The target is the bacterial UPF0102 protein ENI12_03475.

Target sequence: MKILGDRGEDAAVRFLKKKGCQIVKRNWRSQAGEVDIIAQDGETLVFVEVKSRGSGSYVSAAESVDARKQKRITRAALIYISSLKDPEGPPLVRFDVICVSGGLKPKVEEHIADAFAMDG

Starting nanobody, numbered sequentially along its chain: QVQLQESGGGLVQPGGSLRLSCAASGSIEGGLLRGWYRQTPGNQRELVATIFSSGDTVYADSLKGRFTISRENAENTVYLQMNSLKPEDTAIYYCKYIKAATPRPLEQYWGQGTQVTVSS

A model of the two together, with the target as the first chain:
């Protein structure tokens, strides 16, 4: 059974695939935090946070993921990277935010590539 | 480049304690994560503990508060205090270092490992 958040994430996955990304993992959890989608965009490993737009105002990508959430995502990403079989890791790492509409048929409303920097 | 030197392993009785050290040298600027992993024969390396550049820590769930990671303020050494050791803690323990490489991708380094043996 899919919950409403899963439908928004599915929309983000379809969007990323149409842009040529390969989906590596979904809903990856670590002791330090969670990552909604991990995708490969060429040589770049992309960690994606999916946000649902609620009722009310439209906000920028920087305002949609606060500093505590960014820290948790970057730390989860570092743990993911440290667990990879290849000790060299990917050549580039990027953090993206995808905003989706709410409701039963979510659509991607915004994709902010490189929305925030890695922070340890 | 970064060089990692582990020390402090050895043979200990069940219920005993050991303190592992991992000294880092070389071009150590830009560190994002340091941590400890362990490996038993026939198994993959598993996370034990991580300390981020902020000083925040993360532990494997299964350790039940028996292990503590810490960092020396001189900035070159991380420690793993292992208390209440059990035979199942027997493994090779590896330290790990991840740093940002500007403009290059992340750099990852492993130590050579130190054996911990807990035997009755």
């Amino acid at each position: 059974m899919k919950i409403l958040g899963d439908r928004g994430e599915d929309a983000a996955v379809r969007f990323l695939k149409k842009k040529g990304c390969q989906i590596v993992k979904r809903n990856w959890r670590s002791q330090a935090g969670e990552v909604d989608i991990i995708a490969q965009d060429g040589e770049t490993l992309v960690f994606v946070e999916v946000k649902s737009r609620g009722s009310g105002s439209y906000v920028s990508a920087a305002e949609s993921v606060d500093a505590r959430k960014q820290k948790r995502i970057t730390r989860a990403a570092l743990i993911y990277i440290s667990s990879l079989k290849d000790p060299e890791g990917p050549p580039l790492v990027r953090f993206d935010v995808i905003c989706v509409s709410g409701g039963l048929k979510p659509k991607v409303e915004e994709h902010i590539a490189d929305a925030f920097a890695m922070d340890g | 480049q970064v060089q990692l030197q582990e020390s402090g392993g050895g043979l200990v009785q069940p219920g005993g304690s050991l303190r592992l050290s991992c000294a880092a040298s070389g071009s150590i600027e830009g560190g994002l994560l340091r941590g400890w992993y362990r490996q038993t024969p026939g198994n993959q390396r598993e996370l034990v503990a991580t300390i981020f550049s902020s000083g925040d820590t993360v532990y494997a769930d299964s350790l039940k508060g028996r292990f503590t990671i810490s960092r020396e303020n001189a900035e070159n050494t991380v420690y793993l205090q292992m208390n209440s050791l059990k035979p199942e803690d027997t493994a090779i323990y590896y330290c790990k270092y991840i740093k940002a490489a500007t403009p290059r991708p992340l750099e990852q380094y492993w130590g050579q490992g130190t054996q911990v043996t807990v035997s009755s």

Every structure and effect described here comes from computer prediction, not from measurement.

## Design 1: position 108

Does Q108→L reduce the binder's affinity for the target? No, predicted affinity stays about level. In CDR3, the binder's Q108 only grazes the target's I81, S82 and G89, whereas leucine settles against I81 and P90. A nonpolar side chain suits those neighbors, but the closer contact brings no clear gain. The starting design remains the reference, the best so far and the basis for the next substitution.

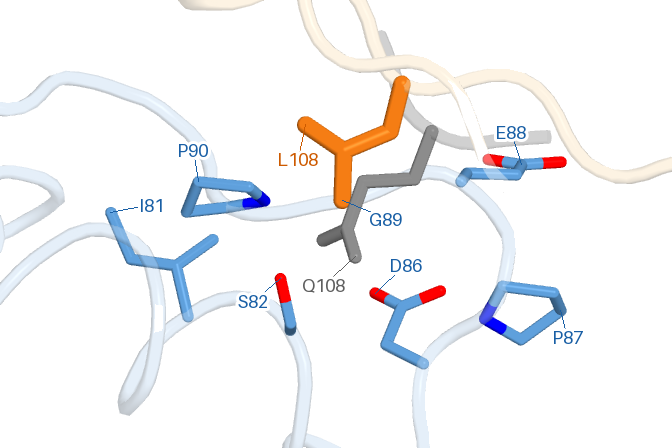
Q108→L near the target's I81, S82 and D86 through P90, with the old side chain in gray, the new one in orange and target residues in blue. The close-ups each come from a single predicted structure, whose polar contacts are dashed; some don't hold up in repeat predictions, and the text doesn't count them.

## Design 2: position 96

Would K96→H hurt the binder's grip on the target? No, it is predicted to improve it. Both lysine and histidine at this CDR3 position rest against S82 on the target's helix. Nearby, the binder's T50 gains contact with the target's I79, while its Y37 loses a hydrogen bond to S82 and its L106 leaves I81.

A compact, mostly neutral ring may sit against the helix more comfortably than a long, charged lysine, though these mixed changes do not settle the cause. K96→H is carried forward in the new reference.

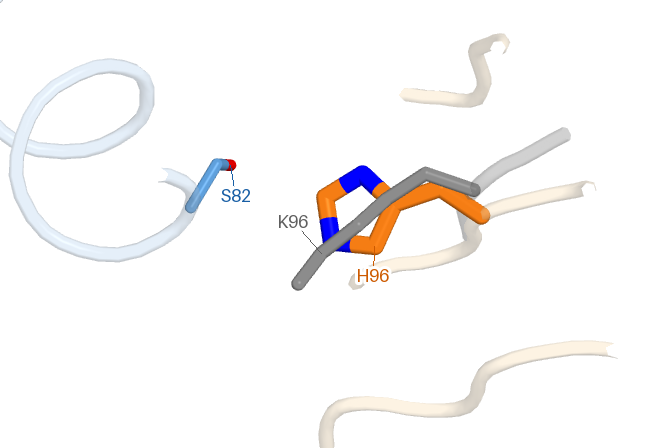
K96→H beside the target's S82.

## Design 3: position 58

With V58→N, would the binder hold the target more firmly? No, the predicted hold is weaker. The binder's V58, in CDR2, lies against the target's loop residues Q31 and A32. Asparagine meets the target's I79 instead, and the binder's T50 and D56 lose their packing against I79 and R75, respectively.

A new hydrogen bond from the binder's R104 to the backbone of the target's V93 does not compensate. A polar amide is probably a poor replacement for valine's small nonpolar surface, and V58 stays.

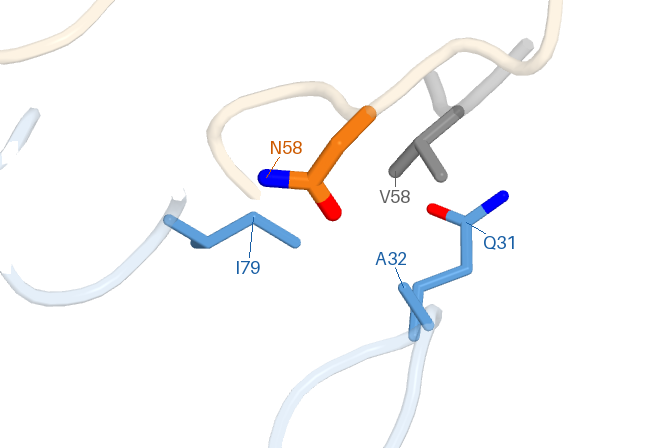
V58→N with the target's Q31, A32 and I79.

## Design 4: position 104

Would R104→T hurt how the binder sticks to the target? No, the prediction shows no real effect. In CDR3, the binder's R104 forms a salt bridge with the target's D114, while threonine makes no consistent contact. Charge pairs exposed to water often contribute little, which may be the case here. The reference is unchanged.

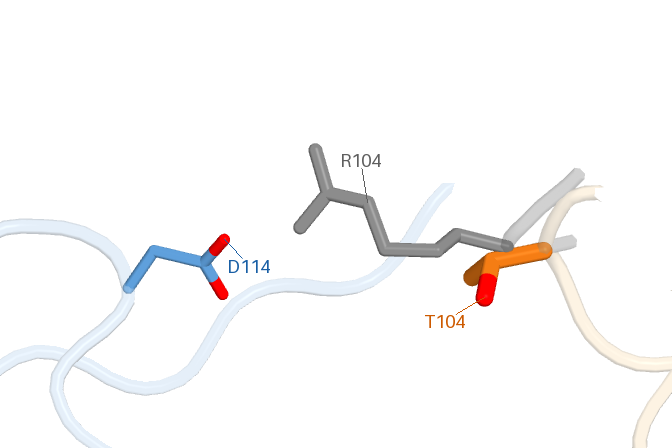
R104→T and the target's D114.

## Design 5: position 58

Does V58→R reduce the binder's affinity? Yes, predicted affinity falls sharply. Valine fits against the target's Q31 and A32, but the arginine variant has no reliable modelled placement, so its contacts cannot be read. Together with the asparagine result, this suggests that the site prefers a compact nonpolar residue to a polar or charged one. The reference keeps valine.

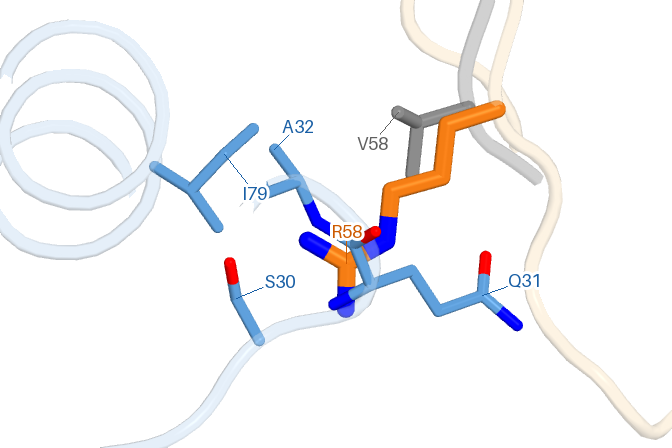
V58→R laid onto the reference pose, with the target's S30, Q31, A32 and I79.

## Design 6: position 32

Would L32→T hurt the binder's grip? Yes, it is expected to weaken binding greatly. The binder's L32, in CDR1, touches both L78 on the target's helix and M118 near the end of the target chain. With threonine, the complex cannot be modelled with confidence. This shorter, more polar side chain may be unable to cover the two hydrophobic partners as leucine does. L32 stays.

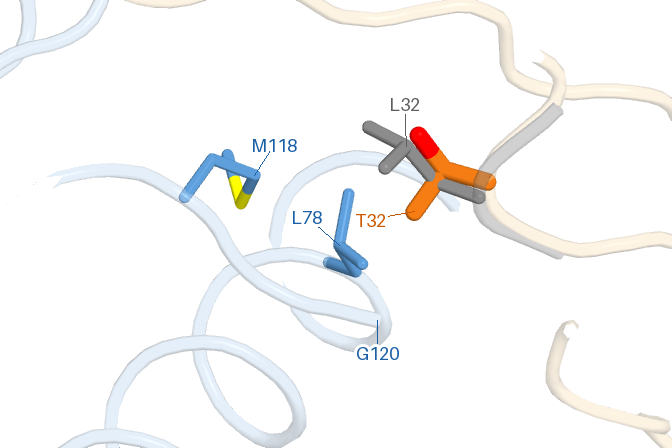
L32→T laid onto the reference pose, with the target's L78, M118 and G120.

## Design 7: position 33

With L33→F, would the binder hold on more firmly? No, less firmly, according to the prediction. Leucine at this CDR1 position touches the target's L78, and phenylalanine reaches both L78 and I79. The binder's Y37 also recovers its hydrogen bond to the target's S82.

However, the binder's L32 loses contact with L78, and its T50 and F52 both lose I79. The larger ring appears to win its extra contact by displacing its neighbors, and it is not kept.

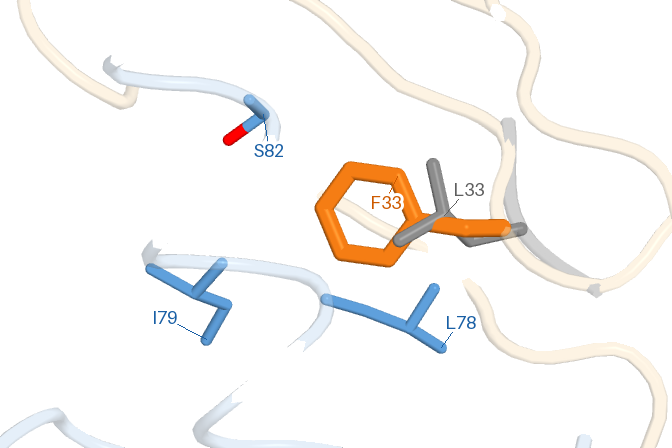
L33→F with the target's L78, I79 and S82.

## Design 8: position 32

Would L32→G hurt how the binder sticks? Yes, it is predicted to hurt. Glycine has no side chain to replace leucine's contacts with the target's L78 and M118. The binder's T50 and F52 also come away from the target's I79, and F52 leaves the target's A32. New contacts from the binder's D61 to Q31 and L106 to I81 do not make up the loss.

Leucine's fit again seems important, although the contacts do not explain why glycine is less damaging than threonine. The reference is unchanged.

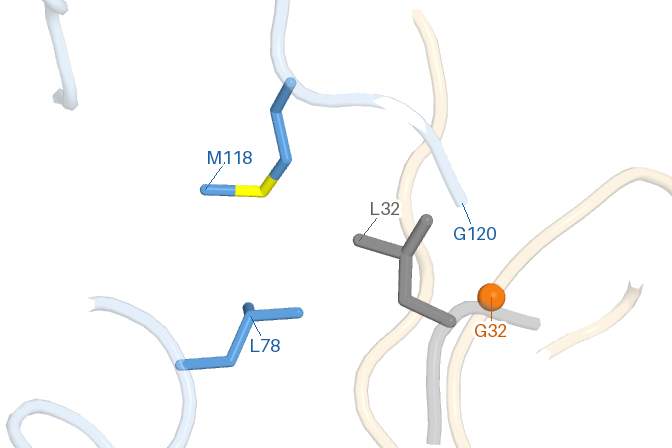
L32→G with the target's L78, M118 and G120.

## Design 9: position 104

Does R104→N reduce the binder's affinity? No, computed affinity holds steady. The salt bridge to the target's D114 disappears, and asparagine instead lies against the target's strand at L92 and V93, hydrogen bonding to the V93 backbone. Since threonine does about as well without any of these contacts, the position appears tolerant. The reference keeps arginine.

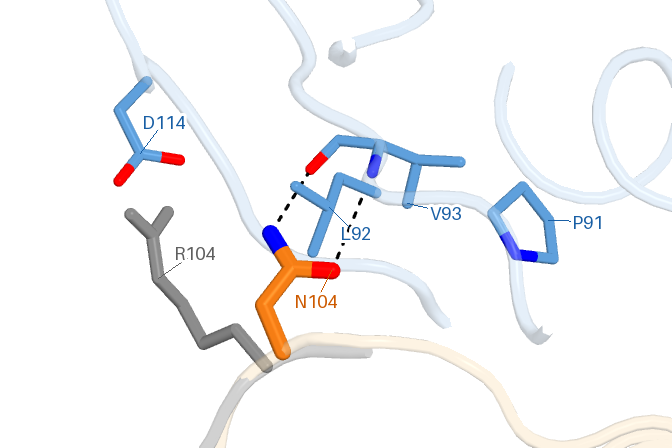
R104→N with the target's P91, L92, V93 and D114.

## Design 10: position 52

Would F52→L hurt the binder's grip? Yes, predicted binding is far weaker. The binder's F52, in CDR2, spans the target's A32, R75, L78 and I79, but leucine keeps only R75. The binder's T50 also loses I79, and its S53 and S54 lose their hydrogen bonds to the target's G120 backbone and R75, respectively.

Hydrophobicity alone seems insufficient here. The broad, flat ring probably both covers the helix and steadies the surrounding loop, and it stays in the reference.

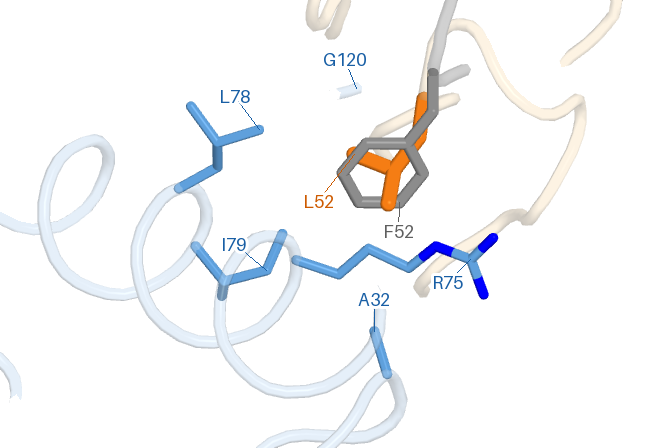
F52→L with the target's A32, R75, L78, I79 and G120.

## Design 11: position 52

With F52→A, would the binder hold on more firmly? No, it is predicted to hold less firmly. Of the ring's partners on the target, alanine only brushes R75. The binder's T50 again loses I79 and its S53 loses the bond to G120, while its Y37 and H96 gain hydrogen bonds to the target's S82.

Those bonds may explain why alanine costs less than leucine, since side-chain size alone does not. Neither replaces the ring, so F52 stays.

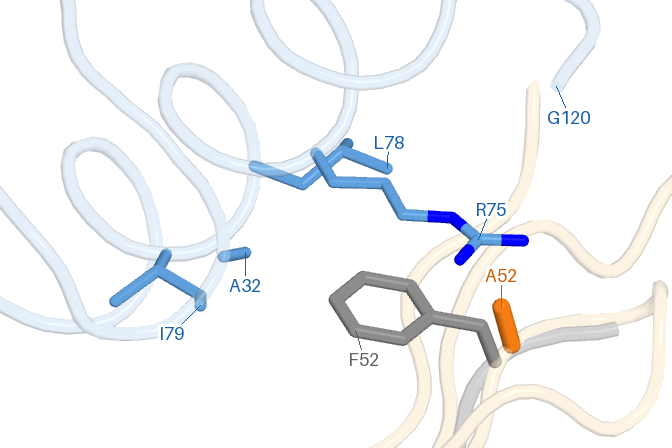
F52→A with the target's A32, R75, L78, I79 and G120.

## Design 12: position 106

Would L106→D hurt how the binder sticks? Yes, the predicted loss is large. In CDR3, the binder's L106 nestles against the target's P91, V93 and M118, and its backbone hydrogen bonds to that of P91. The aspartate variant yields no trustworthy arrangement of the complex. It probably suffers from removing hydrophobic bulk, and perhaps also from placing a charge among nonpolar groups. L106 stays.

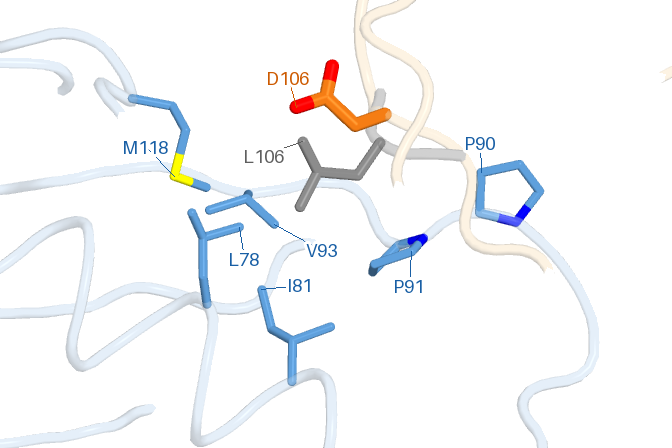
L106→D laid onto the reference pose, with the target's L78, I81, P90, P91, V93 and M118.

## Design 13: position 56

Does D56→I reduce the binder's affinity? No, predicted affinity is about the same. The binder's D56, in CDR2, lies against the target's R75 and forms a salt bridge with it. Isoleucine keeps the packing without the charge pair.

Around it, the binder's S53 and S54 lose their hydrogen bonds, its V58 gains the target's I79 while leaving the target's A32, and its W110 meets the target's P87. The salt bridge seems replaceable, perhaps because the new packing offsets the losses. The reference is unchanged.

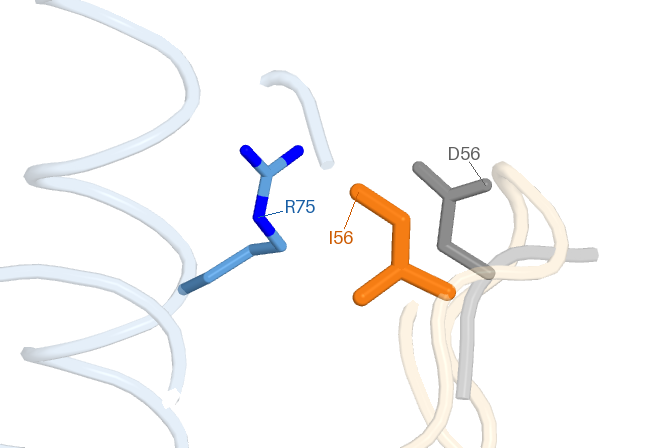
D56→I beside the target's R75.

## Design 14: position 106

Would L106→G hurt the binder's grip? Yes, it is expected to weaken binding severely. Glycine removes the side chain that fits against the target's P91, V93 and M118, and no dependable pose emerges. Because glycine carries no charge, the loss of leucine's hydrophobic bulk is the simplest explanation shared with the aspartate variant. Extra loop flexibility may add to the cost. Leucine is retained.

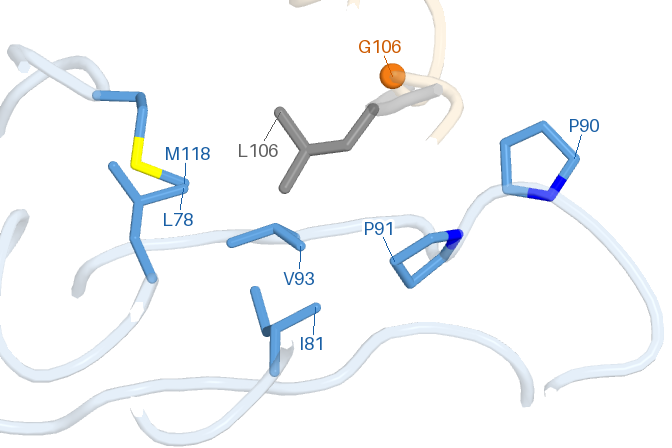
L106→G laid onto the reference pose, with the target's L78, I81, P90, P91, V93 and M118.

## Design 15: position 54

With S54→M, would the binder hold on more firmly? No, about as firmly as before in the prediction. Serine at this CDR2 position hydrogen bonds to the target's R75, whereas methionine only skims K71, R75 and G120. The bond appears to contribute little, and the longer side chain finds no snug site. The reference keeps serine.

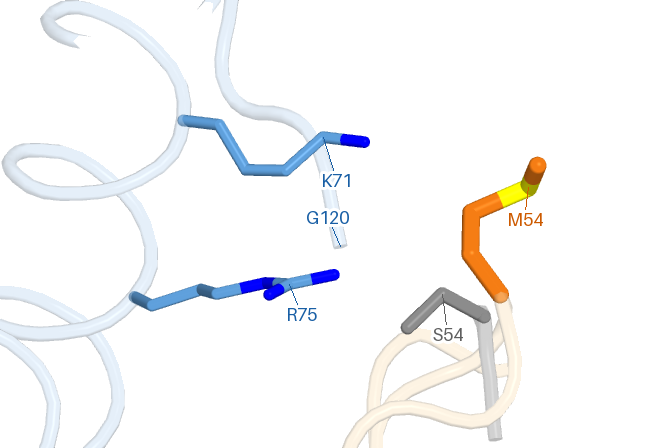
S54→M with the target's K71, R75 and G120.

## Design 16: position 53

Would S53→A hurt how the binder sticks? No, little change is expected. The binder's S53, also in CDR2, hydrogen bonds to the backbone of G120, the target's last residue. Alanine lacks the hydroxyl and makes only glancing contact. A bond to a potentially mobile chain end may be worth little. The reference is unchanged.

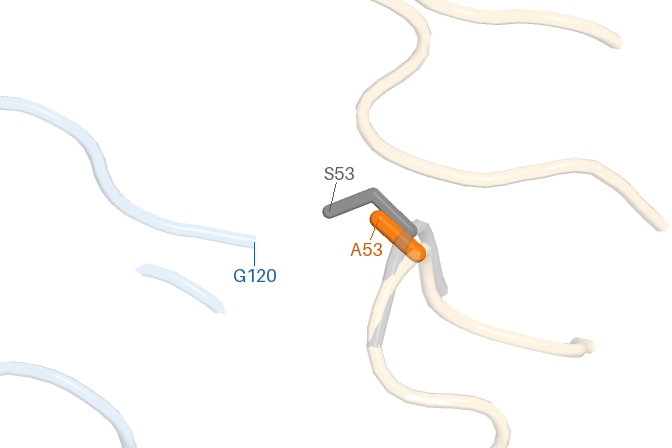
S53→A beside the target's G120.

## Design 17: position 105

Does P105→R reduce the binder's affinity? No, predicted affinity rises greatly. In CDR3, the binder's P105 makes only faint contact with the target's P90, P91 and L92, while arginine lies against L92. The binder's R104 gains a backbone-to-backbone hydrogen bond with the target's V93, its Q108 bonds to the backbone of P87, and its F52 reaches G120.

No salt bridge appears for the new arginine. Its long hydrocarbon stem suits L92, and removing proline's rigid ring may let CDR3 align with the target's strand. With only one replacement tried here, these explanations cannot be separated. P105→R joins K96→H in the new reference.

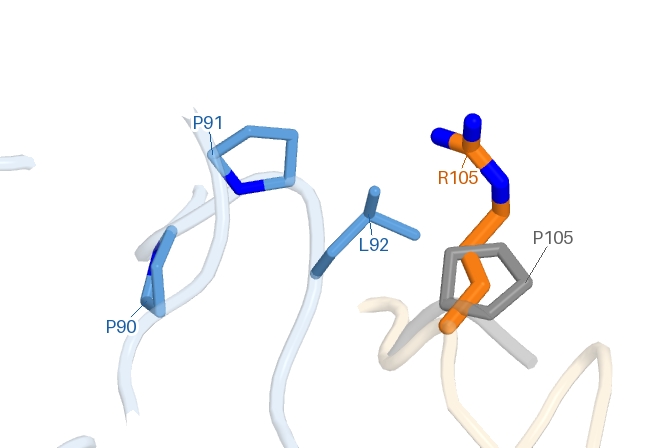
P105→R with the target's P90, P91 and L92.

## Design 18: position 32

Would L32→F hurt the binder's grip? Yes, it is predicted to weaken binding. Phenylalanine keeps leucine's contacts with the target's L78 and M118 and adds G120, but the binder's F52 loses its own contact with G120. The two rings may compete for space. With threonine and glycine also unfavorable, this site seems to call for leucine's particular size and shape. The substitution is not kept.

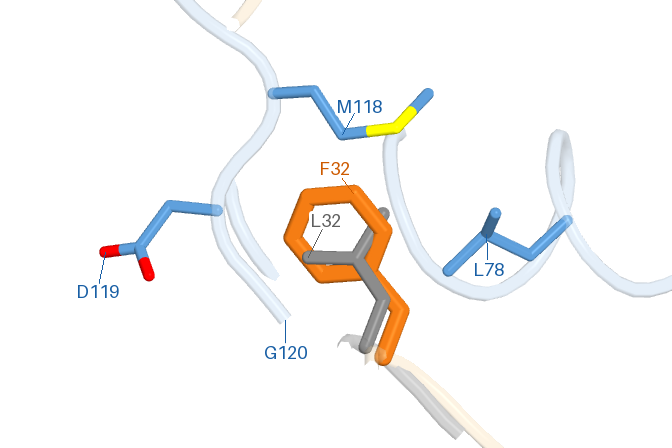
L32→F with the target's L78, M118, D119 and G120.

## What this target wants from a binder

The best design overall is design 17, carrying K96→H + P105→R. It is predicted to bind far better than the starting nanobody, with moderate confidence in the modelled interface.

Final sequence: QVQLQESGGGLVQPGGSLRLSCAASGSIEGGLLRGWYRQTPGNQRELVATIFSSGDTVYADSLKGRFTISRENAENTVYLQMNSLKPEDTAIYYCHYIKAATPRRLEQYWGQGTQVTVSS

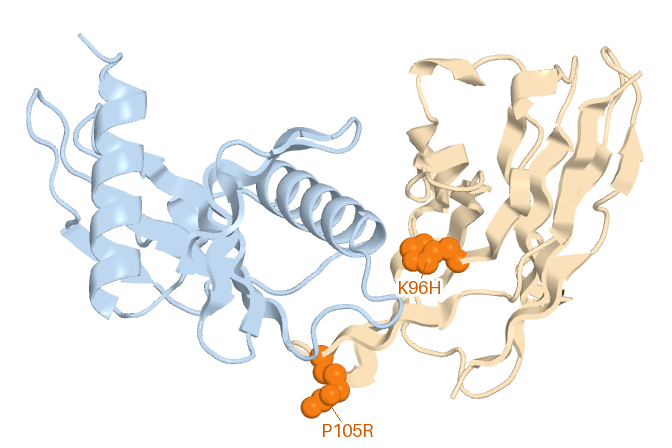
The final complex, with the target in pale blue, the binder in pale orange and the side chains changed from the start as orange spheres.

The predictions favor well-fitted nonpolar side chains against the target's helix and the surfaces beside it. On the binder, that means leucine at 32 against L78 and M118, leucine at 33 against L78, and leucine at 106 against V93 and M118. It also means phenylalanine at 52 across the target's A32, R75 and I79, and valine at 58 against its Q31 and A32.

In CDR3, the predictions prefer histidine to lysine at 96, beside the target's S82. They strongly prefer arginine to proline at 105, where the loop touches L92 and pairs with the V93 backbone.

Binder positions 53, 54, 56, 104 and 108 tolerate the substitutions tried, even when a hydrogen bond or salt bridge is lost. The changes the predictions advise against are smaller side chains at 32, 52 or 106, polar or charged replacements at 32, 58 or 106, and phenylalanine at 32 or 33, where added contact comes at a neighbor's expense.